# Minibinder edits against the SRPBCC domain-containing protein from Oceaniradius stylonematis

Target, SRPBCC domain-containing protein: MRCLPNCSPTRPRPQRRIMVTHPNESASAPDDDSSATAFTIDRVFDAPVDLVWRCFTEKAHVDVWMLPERFALIEQDADVSVGGKWWSKMRDQSDGAEWHVGGTYREVVQNQRLVFTHRWTKTPSGGGGSEHLIAIDFEARHGKTHMRFVMSGLPDTGSRDGHREGWAQTLGHLEQHLATLAEAAR

Starting minibinder, 67 residues: MSLEELLKELRKYVKKVQLRPRYGGIVIYYIDEGKAYAVAIFEKDPEKLKEKIKKWLEKLLKKIKKR

This is the structural model for those sequences.
């Protein structure tokens, strides 16, 4: 799966997709933003909102779940505050290549909303591609957490579909992590 | 001590240890003051992994004793 990091009509990128994402299946959803530059993922987590929030904002949790299955984490960190920076360094397990990504938090509203920028800073073909925006809303309902994940600023439909697939897989890891935490708490 | 012996000792104090055999390391799930936590230790070198686990366990045991 591949993201085109910087598309213009006069200088197309030779690289088509990011290999960090789930294999080849694209979701086609009626409630999805049909813009070529954005997608939405809605999830209901069987966990209270404060635990889900900690899973997005505490390094110890993020280290466990927030990477695609194909990758091993080298290192990541975040200053989860408005203007704070975050970054992640990952190694593709299939070929050993390093992928680096990072950004800056724009909104941090505890248990309600995270907004941060997202840019690939190192890939096998270079870095410094397009900047994307991730906005995540959380809502407590009936002892569970409803989450809306929106990623925008993607350069084309191939990048959008690749990132959607990768984030859907990664959010599946969060579901598994939350289930394990609940089991451990018993 | 061996890695296996160290993991056996670790399991006395934590709820679950998940091994990461292909790319090394472990994930530790534990309870602190009634809340569930996790920590990931990524390391391919078995000797360095043992050192990291020992340091983490030592810190946990100091916290338990302090109560």
């Amino acid at each position: 799966m591949r993201c085109l990091p910087n598309c213009s009509p006069t200088r197309p990128r030779p690289q088509r997709r990011i290999m960090v994402t789930h294999p080849n299946e694209s979701a086609s959803a009626p409630d999805d933003d049909s813009s070529a530059t954005a997608f939405t993922i809605d999830r209901v987590f069987d966990a209270p909102v404060d635990l889900v929030w900690r899973c997005f904002t505490e390094k110890a949790h993020v280290d466990v779940w927030m990477l695609p299955e194909r990758f091993a984490l080298i290192e990541q960190d975040a200053d989860v505050s408005v203007g704070g920076k975050w970054w992640s360094k990952m190694r593709d397990q299939s070929d050993g290549a390093e992928w680096h990504v990072g950004g800056t938090y724009r909104e941090v509203v505890q248990n309600q909303r995270l907004v941060f920028t997202h840019r690939w800073t190192k890939t096998p073909s270079g870095g410094g591609g397009s900047e994307h925006l991730i906005a995540i809303d959380f809502e407590a309902r009936h002892g569970k957490t409803h989450m809306r994940f929106v990623m925008s600023g993607l350069p084309d439909t191939g990048s959008r579909d690749g990132h959607r697939e990768g984030w859907a897989q990664t959010l599946g890891h969060l579901e598994q992590h939350l289930a394990t935490l609940a089991e451990a708490a018993r | 001590m061996s890695l296996e012996e160290l993991l056996k000792e670790l399991r006395k104090y934590v709820k679950k240890v998940q091994l990461r055999p292909r790319y090394g390391g472990i994930v530790i799930y534990y309870i602190d003051e009634g809340k569930a936590y996790a920590v990931a230790i990524f390391e391919k070198d078995p000797e360095k992994l043992k050192e990291k686990i020992k340091k983490w366990l030592e810190k946990l045991l100091k916290k338990i004793k302090k109560r």

All structures and binding outcomes on this page were computed; none was measured in a laboratory.

Round 1. The swap was Y23V, in a binder loop where Tyr23 packed against the target's Ala72 and Gln93. It was predicted to be harmless, with no real gain or loss, so the starting design remained the current lead. Val23 still met Gln93 but no longer reached Ala72, and the binder's Ile31 lost its contact with target Ala185. Valine is smaller than tyrosine, which probably explains the shorter reach, and the large ring seemed dispensable here.

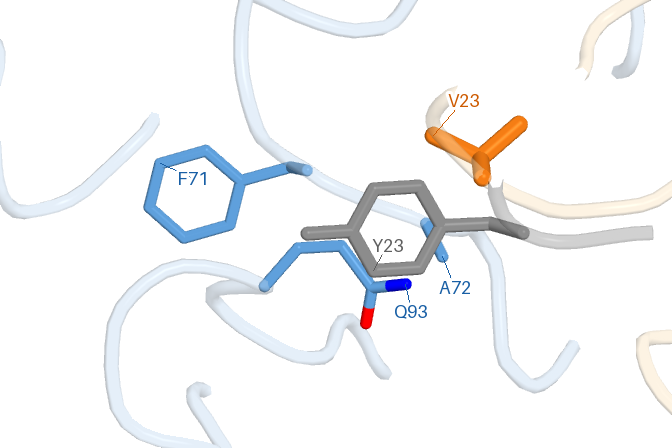
Close-up of Y23V with the old side chain in gray, the new one in orange, and target residues Phe71, Ala72 and Gln93 in blue. Here and below, any dashes link polar atoms that lie close in one sampled model; the text goes by what most predictions agree on, which may be fewer bonds.

Round 2. Two swaps came together, Y23T + I31Y. Tyr23 was the same loop residue touching target Ala72 and Gln93, while Ile31, on the binder's second strand, lay against target Ala185. The predicted effect was negative, and the pair was dropped. The model gave no trustworthy placement for either new residue, so no new contacts can be described. Threonine is more polar than tyrosine and Tyr31 is bulkier than isoleucine, but the round cannot say which change did the damage.

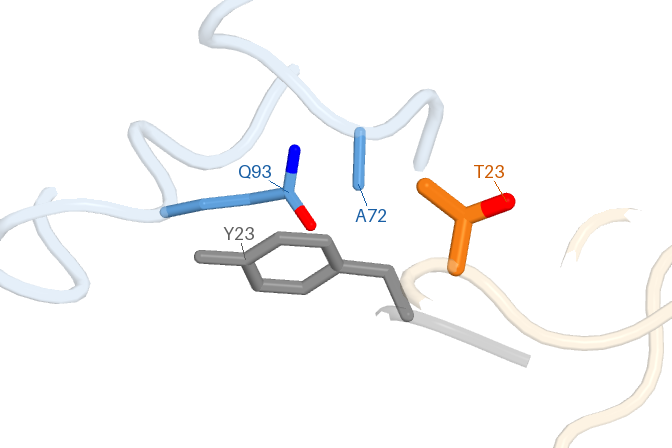
Close-up of Y23T beside target residues Ala72 and Gln93.

Round 3. Y29V changed a residue in the middle of the second strand. Tyr29 hydrogen-bonded to the target's His177 and also packed against His177, Thr180 and Leu181. The swap was predicted to be harmful, and the current lead kept its tyrosine. The new interface could not be modelled with confidence. A likely reason is that valine has no hydroxyl group for a hydrogen bond and no aromatic ring to cover the same surface.

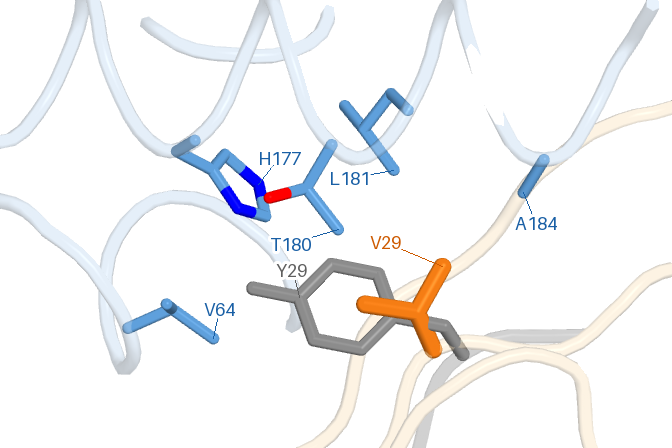
Close-up of Y29V near target residues Val64, His177, Thr180, Leu181 and Ala184.

Round 4. K35E reversed a charge on the third strand, where Lys35 had no lasting contact with the target. This swap was predicted to be helpful and became part of the current lead. Glu35 lightly touched target Arg54. Nearby, the binder's Ala36 gained packing on Ala185 but lost its backbone hydrogen bond to Arg54, and Ile31 let go of Ala185. The probable benefit is charge: a negative side chain suits the positive Arg54 better than lysine does.

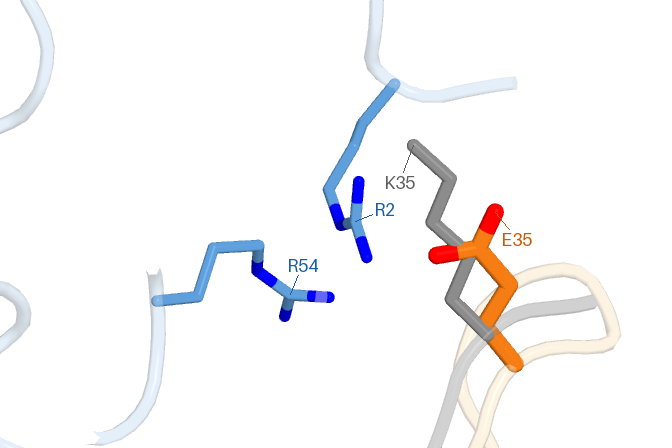
Close-up of K35E with target residues Arg2 and Arg54.

Round 5. Y29S + E33Y returned to the second strand and also altered the loop after it. Tyr29 still held its hydrogen bond and packing on target His177, along with Thr180 and Leu181; Glu33 had no steady target contact. Together the swaps were predicted to be strongly harmful, and neither was kept. No reliable new contacts emerged. Serine keeps a hydroxyl but loses the ring, which may have mattered, though E33Y could share the blame.

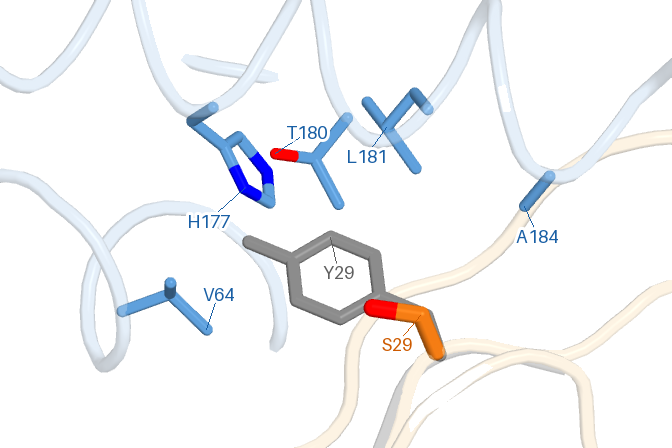
Close-up of Y29S, laid onto the earlier design's pose, near target residues Val64, His177, Thr180, Leu181 and Ala184.

Round 6. Here R20M + A40R altered the first and third strands. Arg20 had no steady contact at this stage, whereas Ala40 packed on the target's Asp63 and Val64. The predicted effect was strongly negative, so the current lead was unchanged. Neither new side chain had a dependable position. Arginine is far larger than alanine and may not have fitted against Val64, even with the acidic Asp63 close by. The loss of Arg20's charge is not ruled out as a cause.

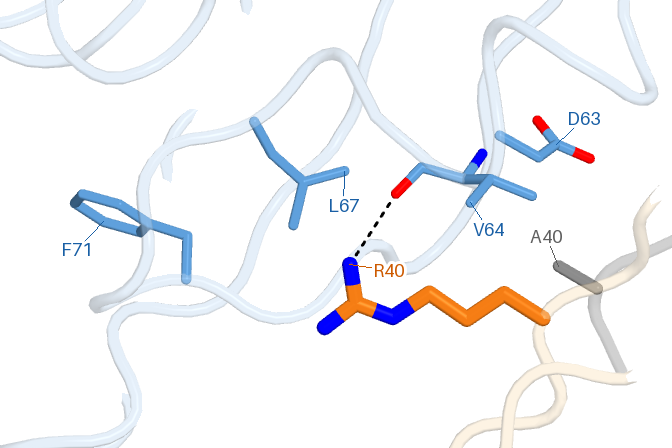
Close-up of A40R near target residues Asp63, Val64, Leu67 and Phe71.

Round 7. Y23K placed a lysine in the loop where, in the current lead, Tyr23 packed on target Gln93. By itself, this single swap was predicted to be strongly harmful, and it was discarded. The model did not settle on a convincing interface. Since the smaller, uncharged valine had been tolerated at this position, the added positive charge is the likelier problem, particularly with the target's Arg91 in the neighborhood.

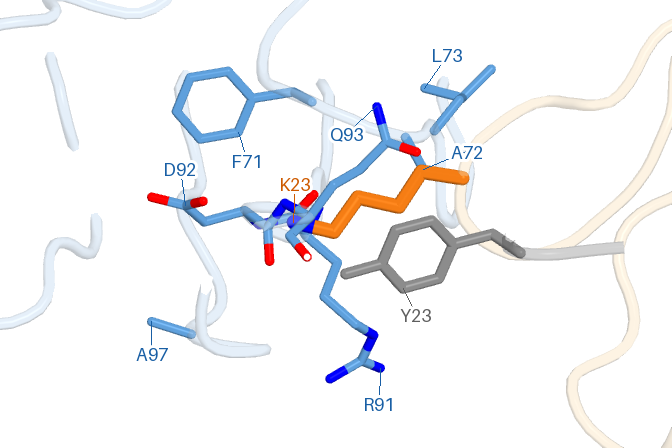
Close-up of Y23K, laid onto the earlier design's pose, with target residues Phe71, Ala72, Leu73, Arg91, Asp92, Gln93 and Ala97.

Round 8. Y29H tried a different ring on the second strand, in place of the tyrosine that bonded to target His177 and packed on His177, Thr180 and Leu181. The prediction was strongly negative, and Tyr29 stayed. No confident new contacts were available to compare. Histidine is aromatic and can hydrogen-bond, so those features alone were evidently not enough; its smaller size and different polarity may explain the loss.

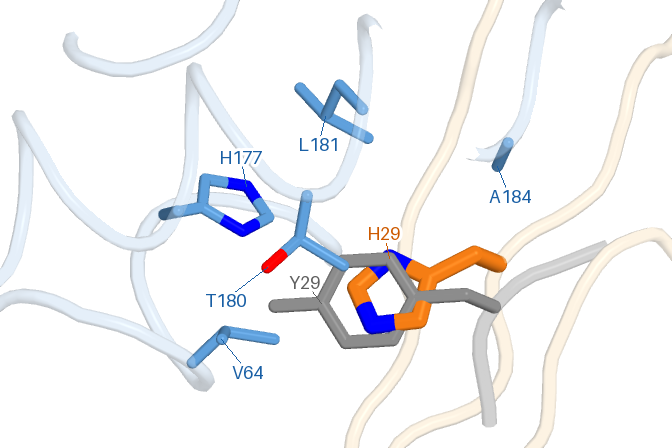
Close-up of Y29H near target residues Val64, His177, Thr180, Leu181 and Ala184.

Round 9. V27Y + F42I changed two neighboring strands. Val27 packed on target Val64, and Phe42 covered Asp63 and Leu73. As a pair they were predicted to be harmful and were not carried forward. Tyr27 still met Val64, while Ile42 kept Leu73 but lost Asp63. Other binder residues even gained contacts: Arg20 and Arg22 hydrogen-bonded to the backbone of Leu73 and Gln93, and Tyr23 packed on Arg91. The contacts therefore do not explain the poorer result.

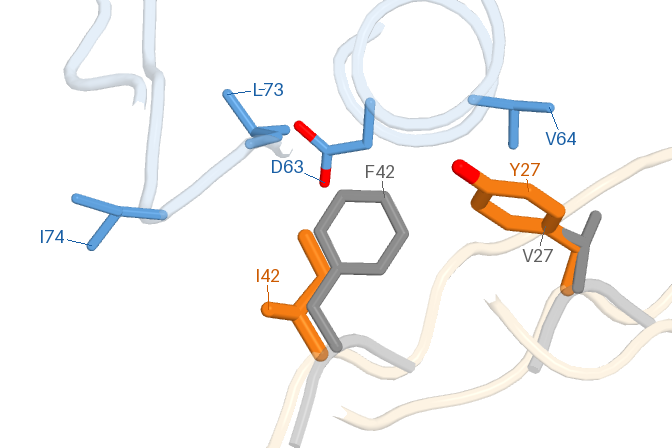
Close-up of F42I and V27Y near target residues Asp63, Val64, Leu73 and Ile74.

Round 10. Q18Y replaced a first-strand glutamine that only grazed the target's Thr180. Predicted to be helpful, the swap joined the current lead. Tyr18 also made just a light contact with Thr180, and the binder's Lys44 now sat near Arg91, a pairing of like charges that should be unfavorable. Nothing in these contacts accounts for the improvement.

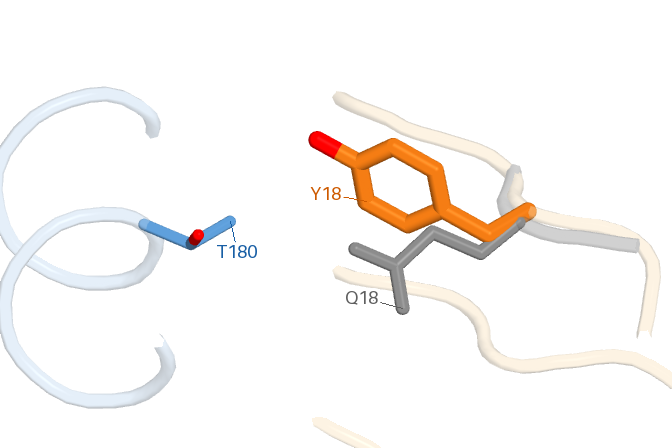
Close-up of Q18Y beside target residue Thr180.

Round 11. R20Y + A40G revisited two strand positions. Arg20 now lightly touched target Ala72 and Leu73, and Ala40 packed on Asp63. The combined swaps were predicted to be strongly harmful, leaving the current lead in place. Their new contacts could not be assigned with confidence. Tyrosine lacks arginine's positive charge, and glycine lacks even alanine's small methyl group, but the two effects cannot be separated.

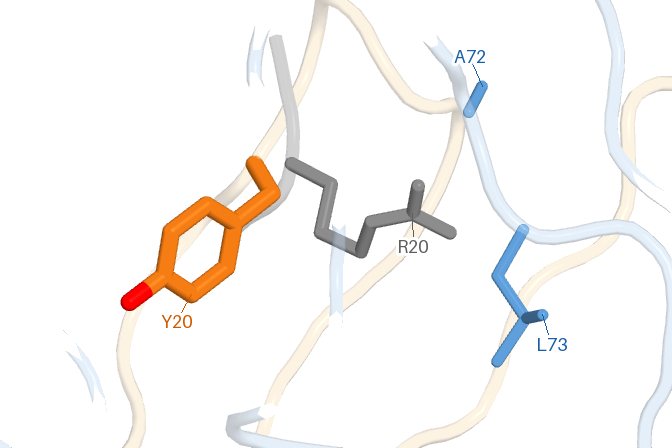
Close-up of R20Y, laid onto the earlier design's pose, near target residues Ala72 and Leu73.

Round 12. Three swaps were made at once, Y23V + Y37V + K44S. Tyr23 packed on target Ala72 and Gln93, Tyr37 on the third strand brushed Arg54 and Leu181, and loop residue Lys44 lay near the like-charged Arg91. The predicted effect was positive, and all three entered the current lead. The binder shifted on the target: Val23 met Arg70 and Gln93, Val37 grazed Leu181, and Ser44 had no steady contact. Tyr18 now packed on Glu183 and Ala184, and Arg20 formed a salt bridge with Glu183, while Lys15 and Lys16 lost contacts there. Relief of the charge clash at Arg91 may have helped, but the trio cannot be untangled.

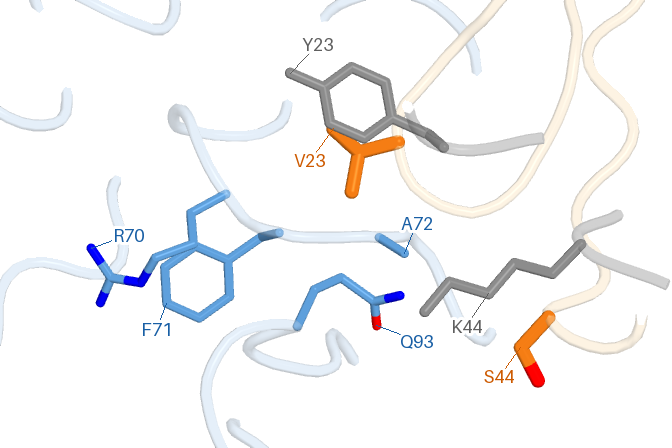
Close-up of Y23V and K44S, with the old binder laid onto the new pose, near target residues Arg70, Phe71, Ala72 and Gln93.

Round 13. V23L enlarged the loop side chain that packed on target Arg70 and Gln93. It was predicted to be harmful, so Val23 was retained. Leu23 kept both contacts and added Phe71, yet Ala36 lost Ala185 and Phe42 lost Leu67. The extra bulk may have cost more elsewhere than it gained locally.

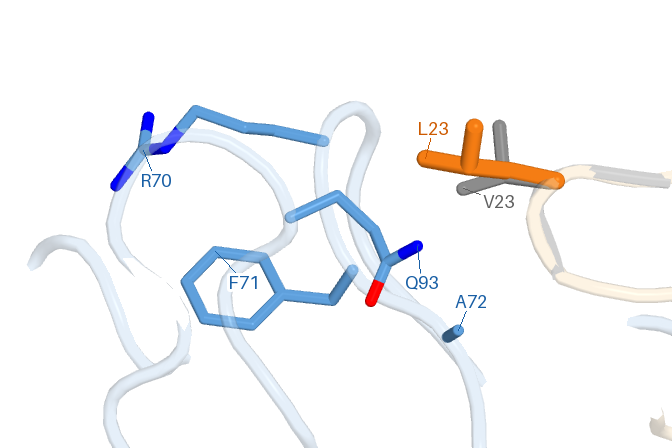
Close-up of V23L near target residues Arg70, Phe71, Ala72 and Gln93.

Round 14. Y18L + E35L put leucine at two strand positions. Tyr18 packed on target Glu183 and Ala184, and Glu35 had a salt bridge with Arg54. The pair was predicted to be harmless but no better, and the current lead kept Tyr18 and Glu35. Leu18 held both of the old contacts, whereas Leu35 merely brushed Arg54; Val23 also gained Ala72. Leucine cannot form a salt bridge, but any cost of losing it may have been offset elsewhere.

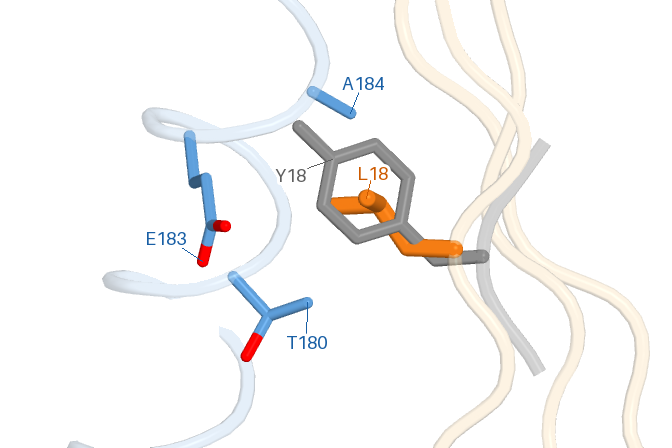
Close-up of Y18L near target residues Thr180, Glu183 and Ala184.

Round 15. Y18L + V23A started from Tyr18 on target Glu183 and Ala184, and Val23 on Arg70 and Gln93. Together they were predicted to be helpful, and both were adopted. Leu18 preserved its predecessor's contacts; Ala23 kept Arg70 but gave up Gln93. Less bulk in the loop may have suited the site, although the round does not isolate either swap.

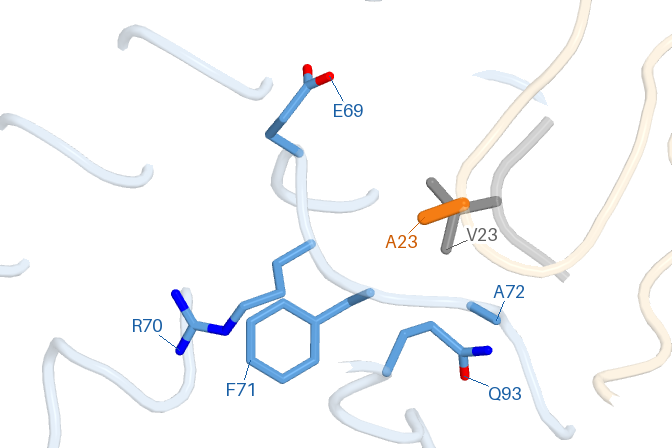
Close-up of V23A near target residues Glu69, Arg70, Phe71, Ala72 and Gln93.

The round 15 design was the overall best, predicted to be far better than the start, from which it differs by Q18L + Y23A + K35E + Y37V + K44S: MSLEELLKELRKYVKKVLLRPRAGGIVIYYIDEGEAVAVAIFESDPEKLKEKIKKWLEKLLKKIKKR

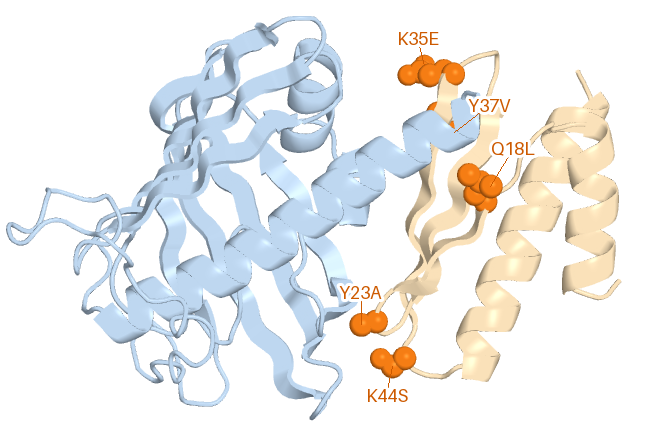
The whole final complex, with the target in pale blue, the binder in pale orange, and side chains that differ from the start as orange spheres.

## What this target wants from a binder

The predictions favor tyrosine at position 29 most clearly. It bonds to His177 and packs on Thr180 and Leu181, and valine and histidine each failed there alone. At position 23 they favor a small, nonpolar side chain beside Arg70: lysine and leucine were each harmful, while alanine's benefit was seen only alongside Y18L.

Leucine at 18 suits Glu183 and Ala184, and arginine at 20 can pair with Glu183. Alanine at 40, against Val64, looks worth keeping, but positions 20 and 40 were always changed together. Glutamate at 35 suits Arg54, though leucine was tolerated there in a pair. Val27 on Val64, Phe42 on Leu67, Ala72 and Leu73, and Ile31 on Ala184 and Ala185 supply nonpolar contact; their replacements fared worse only in pairs.

The predictions argue against adding positive charge near Arg91 or bulk in the loop at 23. Serine at 44, which hydrogen-bonds to Gln93 in the final model, fits that pattern, but its own contribution was never isolated.